# Nanobody mutants against an XRE family antidote protein

The target is a bacterial plasmid maintenance system antidote protein of the XRE family.

Target sequence: MFMRAVHPGQVLKDELGELGITPTEFSRQIEVPPNRVSQIIAGKRSITGDTALRFGHWFGTDPQFWLNLQAQFDLAQADKETGDTIRHLPTRASLPPQPEQPRIV

Starting nanobody, numbered sequentially along the chain: QVQLVESGGGLVQPGGSLRLSCAASGRILYATIWNWVRQPPGKGLEWVSGILLVLGPKTYADSVEGRFTIIRDNDKKMVYLQMTSLKTEDTAVYYCARTSPLQSGFSYEGQGTQVTVSS

All structures and binding effects here are computed rather than measured, and may be mistaken.

## 1. P57->T

If P57->T is applied to the binder, predicted binding goes up. Neither residue makes a lasting target contact, so the benefit is probably indirect, perhaps through a freer backbone. Binder Y30 gains a contact with target V11, while binder L29 loses one with target D14. This mutant becomes the parent.

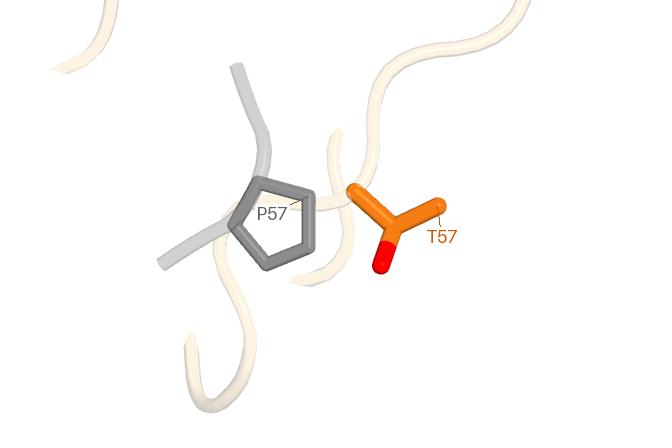
P57->T, with the old side chain gray and the new one orange; target residues, blue in other close-ups, are too distant to appear. Only one of the repeated predictions is pictured each time, with dashes for its possible hydrogen bonds; some don't hold up in repeat predictions, and the text doesn't count them.

## 2. S100->H

With S100->H in place, the binder is expected to bind worse. Serine only grazes target E15, and the histidine mutant cannot be placed reliably on the target, which suggests too little room for a ring. The parent keeps S100.

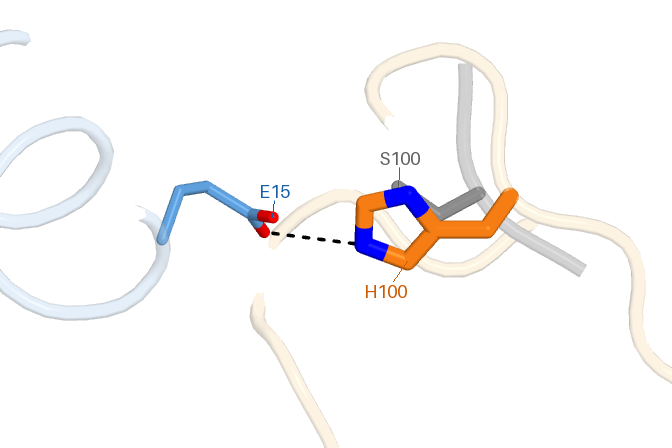
S100->H beside target E15.

## 3. L102->W

The predicted effect of L102->W on binding is strongly detrimental. Leucine nestles among target E15, F59, T61, F65 and W66, whereas tryptophan yields no dependable complex. This largely aromatic pocket probably cannot hold the larger side chain, and L102 stays.

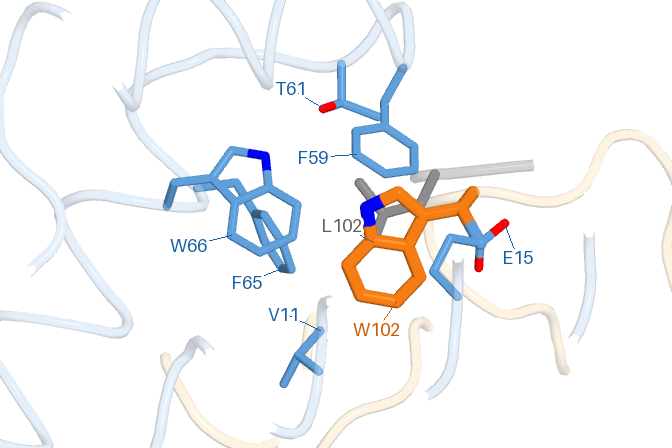
L102->W among target V11, E15, F59, T61, F65 and W66.

## 4. V54->N

If V54->N is applied, predicted binding falls sharply. Valine rests against target L69, and its backbone hydrogen-bonds to target Q72. The mutant's position on the target is uncertain, possibly because a polar amide is costly to bury against leucine. The parent is unchanged.

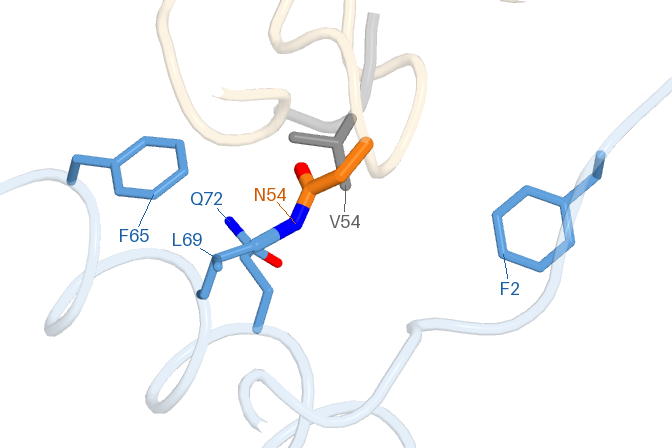
V54->N with target F2, F65, L69 and Q72.

## 5. L55->Y

With L55->Y in place, the binder is predicted to bind far worse. Leucine lies against a target helix at F65, N68, L69 and Q72. No convincing arrangement emerges for tyrosine, whose long, rigid ring may fit this surface poorly. L55 is retained.

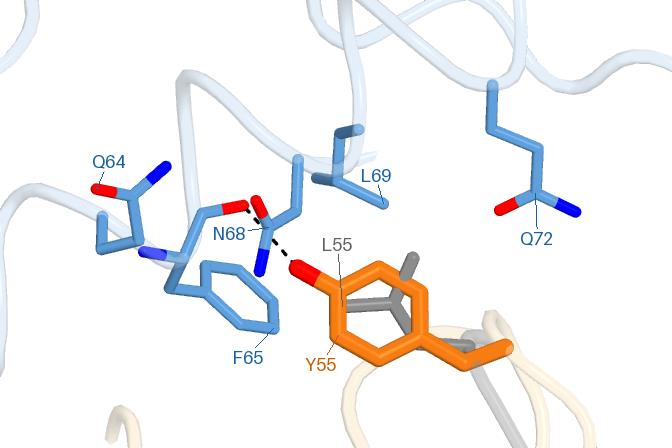
L55->Y with target Q64, F65, N68, L69 and Q72.

## 6. I28->Y

The computed effect of I28->Y is strongly detrimental. Isoleucine has no persistent target contact and the mutant has no reliable placement, so contacts do not explain the loss. I28, which stays, may help shape its own loop.

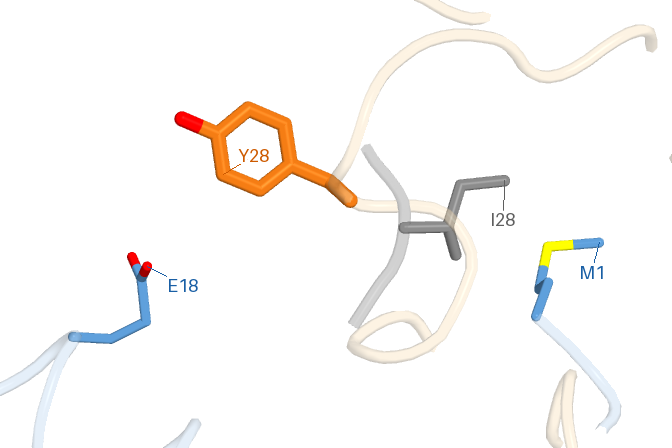
I28->Y overlaid on the parent's pose, with target M1 and E18.

## 7. Q103->R

If Q103->R is applied, predicted binding rises sharply. Glutamine hydrogen-bonds to target E15 and touches target L19. Arginine gives up the latter contact but forms a salt bridge with the glutamate, and this charge pairing likely accounts for the gain. The mutant becomes the parent.

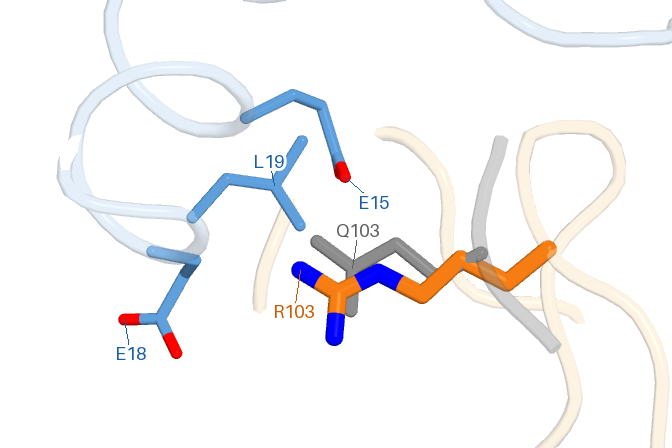
Q103->R with target E15, E18 and L19.

## 8. W34->I

With W34->I in place, the binder is expected to bind better. Neither side chain steadily touches the target, but binder N74 gains a contact with target F2 and binder V54 loses one with target F65. Repacking within the nanobody may adjust how its loops sit. The mutation joins T57 and R103 in the parent.

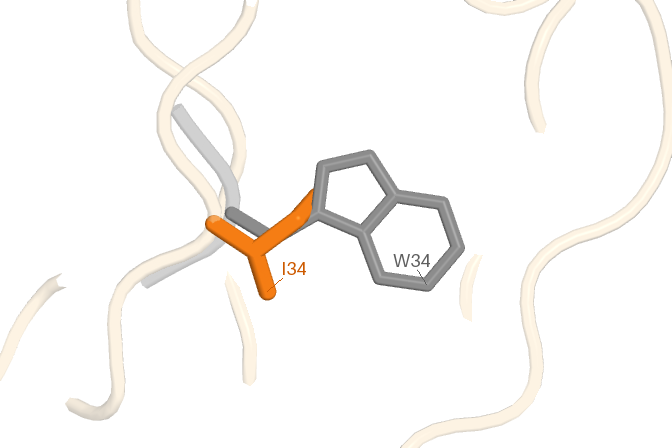
W34->I, with no target residue near enough to draw.

## 9. Y30->E

The predicted effect of Y30->E is about neutral. Tyrosine contacts target V6, Q10 and V11; glutamate keeps the first of these and forms a salt bridge with target R4. Binder V54 also reaches target V6, but binder N74 leaves target F2, and binder R72 sits near the like charge of target R4. Gains and losses appear to cancel, and the parent keeps Y30.

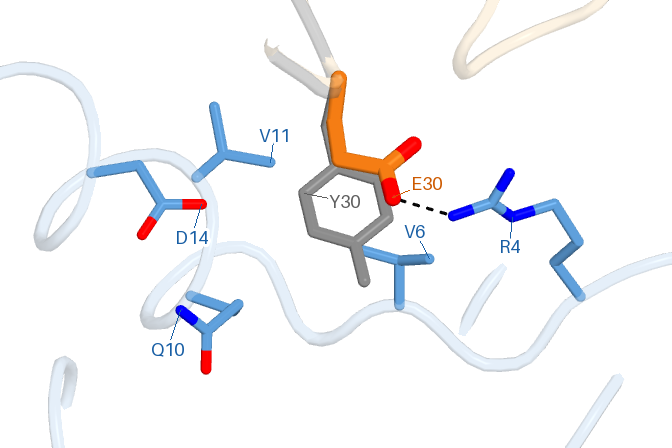
Y30->E with target R4, V6, Q10, V11 and D14.

## 10. L102->Y

If L102->Y is applied, predicted binding drops steeply. Leucine's fit among target E15, F59, T61, F65 and W66 gives way to an uncertain complex. As with tryptophan, an aromatic ring seems too bulky for the pocket, so L102 stays.

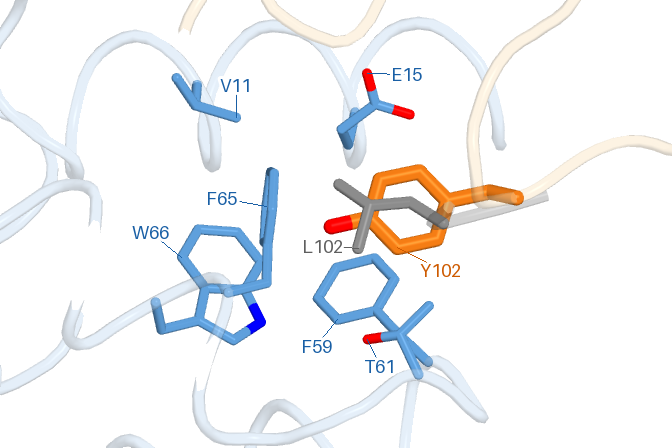
L102->Y among target V11, E15, F59, T61, F65 and W66.

## 11. L55->N

With L55->N in place, the binder is predicted to bind worse. Asparagine still touches target L69 and Q72, hydrogen-bonding to the latter, but loses target F65 and N68. Binder V54 also loses its backbone bond to target Q72. New contacts from binder L29 and Y30 to target D14, and from binder V54 to target V6, apparently do not compensate. The parent stands.

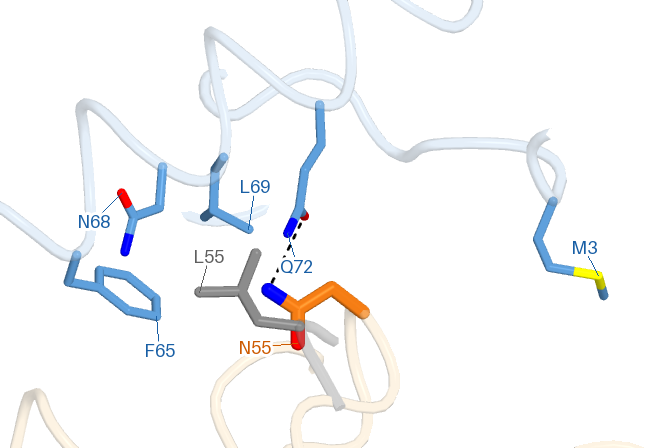
L55->N with target M3, F65, N68, L69 and Q72.

## 12. L55->V

The modelled effect of L55->V is detrimental. Of leucine's partners, valine reaches only target Q72, and contacts elsewhere shift just as they do with asparagine. Being nonpolar seems insufficient without leucine's length and shape. L55 is kept.

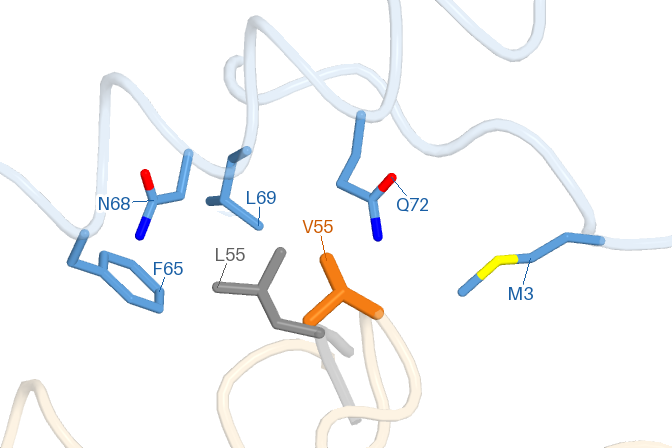
L55->V with target M3, F65, N68, L69 and Q72.

## 13. V54->I

If V54->I is applied, predicted binding stays roughly flat. Isoleucine preserves the contact with target L69 and the backbone bond to target Q72, and also reaches target V6. The extra carbon seems tolerated without adding much, so V54 remains.

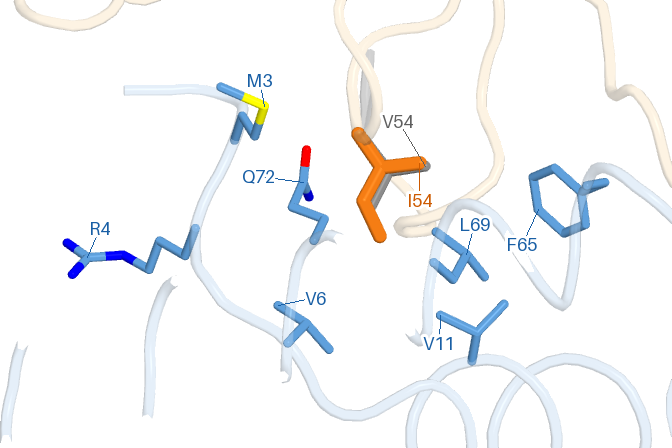
V54->I with target residues including V6, F65, L69 and Q72.

## 14. L102->G

With L102->G in place, the binder is expected to bind far worse. Glycine only brushes target F59 and T61, and binder P101 loses its backbone hydrogen bond to target T61. Binder L29 regains target D14, but emptying leucine's hydrophobic pocket probably costs much more. The parent is unchanged.

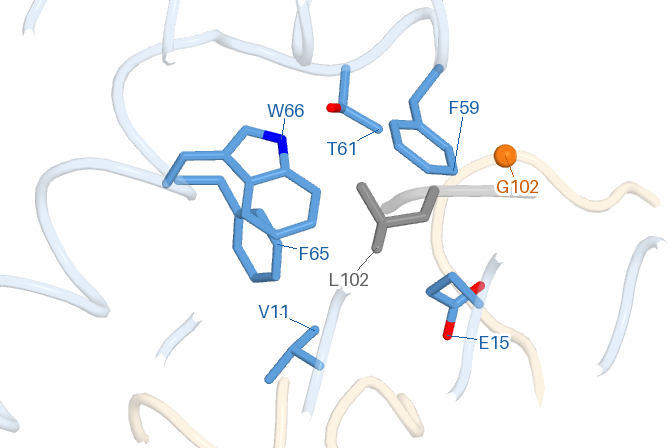
L102->G among target V11, E15, F59, T61, F65 and W66.

## 15. V54->L

The predicted effect of V54->L is detrimental. Like isoleucine, leucine keeps valine's contacts with target L69 and Q72 and adds target V6, so local contacts do not explain the difference. Binder N74 does lose target F2, and the position may prefer a side chain branched next to the backbone. V54 stays.

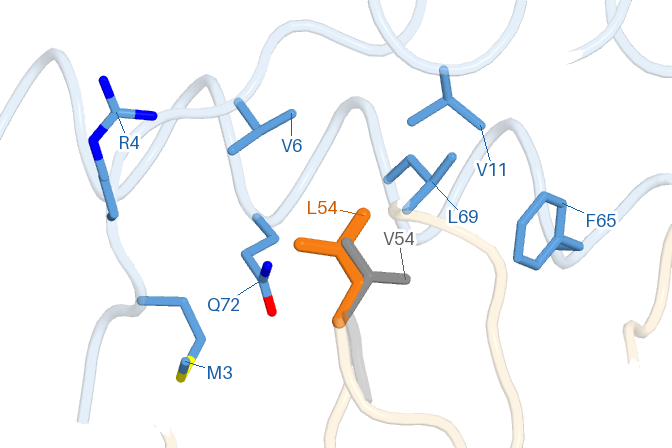
V54->L with target residues including V6, F65, L69 and Q72.

## 16. P101->R

If P101->R is applied, predicted binding goes down. Both residues touch target F65, which binder V54 now also reaches, but arginine lacks proline's backbone hydrogen bond to target T61. Proline's ring may hold the loop in position for that bond, and the parent retains it.

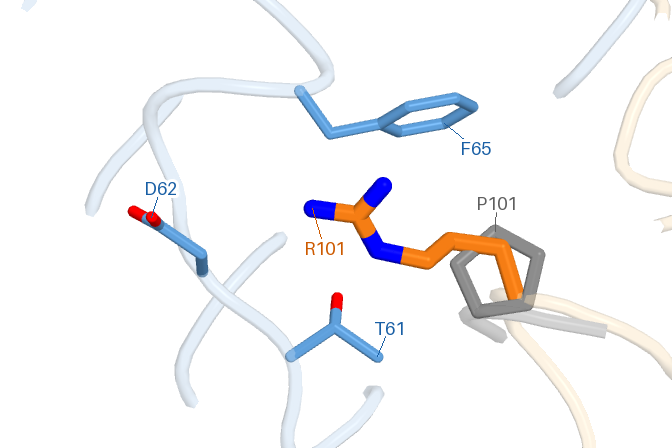
P101->R with target T61, D62 and F65.

## 17. A31->V

With A31->V in place, the binder is predicted to bind far worse. Alanine lightly touches target V11, E15 and F65, while valine presses against target V11 and F65. The closer contact may amount to crowding in a tight space. A31 is kept.

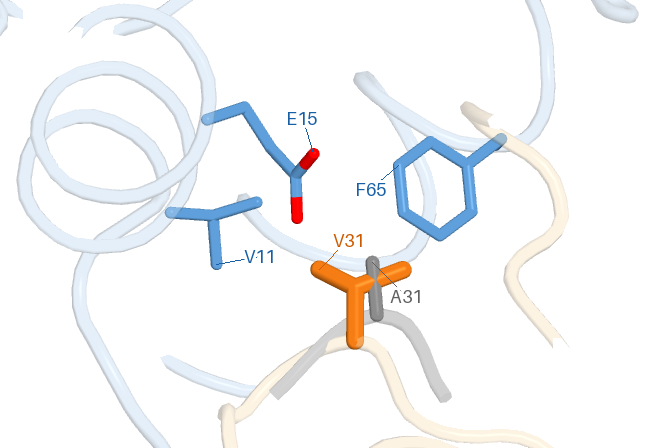
A31->V with target V11, E15 and F65.

## 18. L52->Y

The computed effect of L52->Y is detrimental. Both side chains lie against target F65. Binder A31 now joins them, and binder L55 gains a backbone hydrogen bond to target Q72, but binder R72 comes close to target R4. Repulsion between the arginines may contribute, though the contacts give no clear explanation. L52 stays.

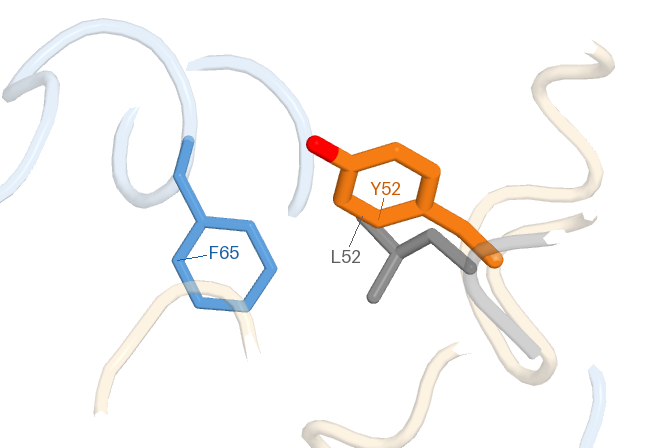
L52->Y beside target F65.

## 19. Y30->F

If Y30->F is applied, predicted binding stays about level. Phenylalanine keeps the contacts with target V6, Q10 and V11 and adds target M3 and D14. The hydroxyl appears dispensable, but removing it brings no clear benefit, so the parent keeps Y30.

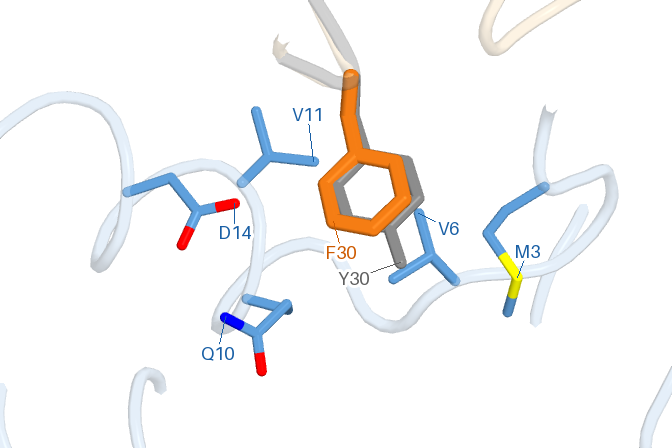
Y30->F with target M3, V6, Q10, V11 and D14.

## What the target wants from a binder

The best design is mutant 8, which carries W34->I, P57->T and Q103->R. Its interface is modelled with confidence, and it is predicted to bind far better than the starting nanobody.

Final sequence: QVQLVESGGGLVQPGGSLRLSCAASGRILYATIINWVRQPPGKGLEWVSGILLVLGTKTYADSVEGRFTIIRDNDKKMVYLQMTSLKTEDTAVYYCARTSPLRSGFSYEGQGTQVTVSS

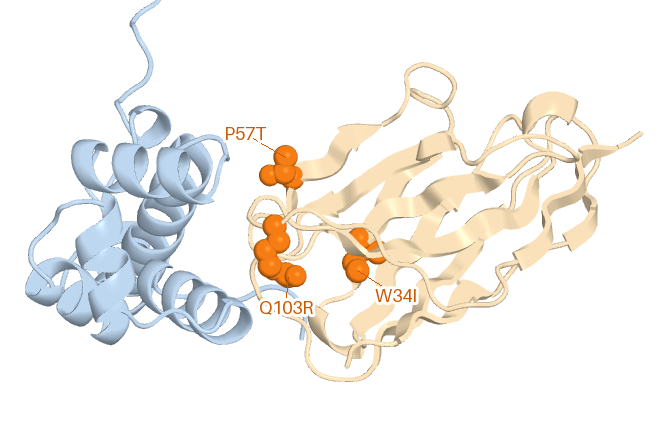
The final complex, with the target pale blue, the binder pale orange and the side chains that differ from the start as orange spheres.

The predictions favor a closely fitted aliphatic core around target F65. Binder L102 fills the pocket lined by target F59, F65 and W66, while binder L55 lies along the target helix from F65 to Q72. At both positions, leucine outperforms every larger or smaller residue tried. Binder position 54 does best with valine or isoleucine against target L69, position 52 prefers leucine to tyrosine, and binder P101 supplies a backbone bond to target T61.

Around this core, the models favor positive charge facing the target's acidic residues: binder R103 pairs with target E15, and binder R27 with target D14 and E18. Binder position 30 accepts tyrosine, phenylalanine or glutamate, and binder I34 and T57 seem to help indirectly. Target F2 contacts binder A24, L53, N74, K77 and V79, although no mutation tests that patch directly.

In the binder, the predictions disfavor aromatic replacements for the core leucines or I28, asparagine at 54 or 55, an emptied pocket at 102, and added bulk at A31 or S100. Fit appears to matter more than simply adding contacts.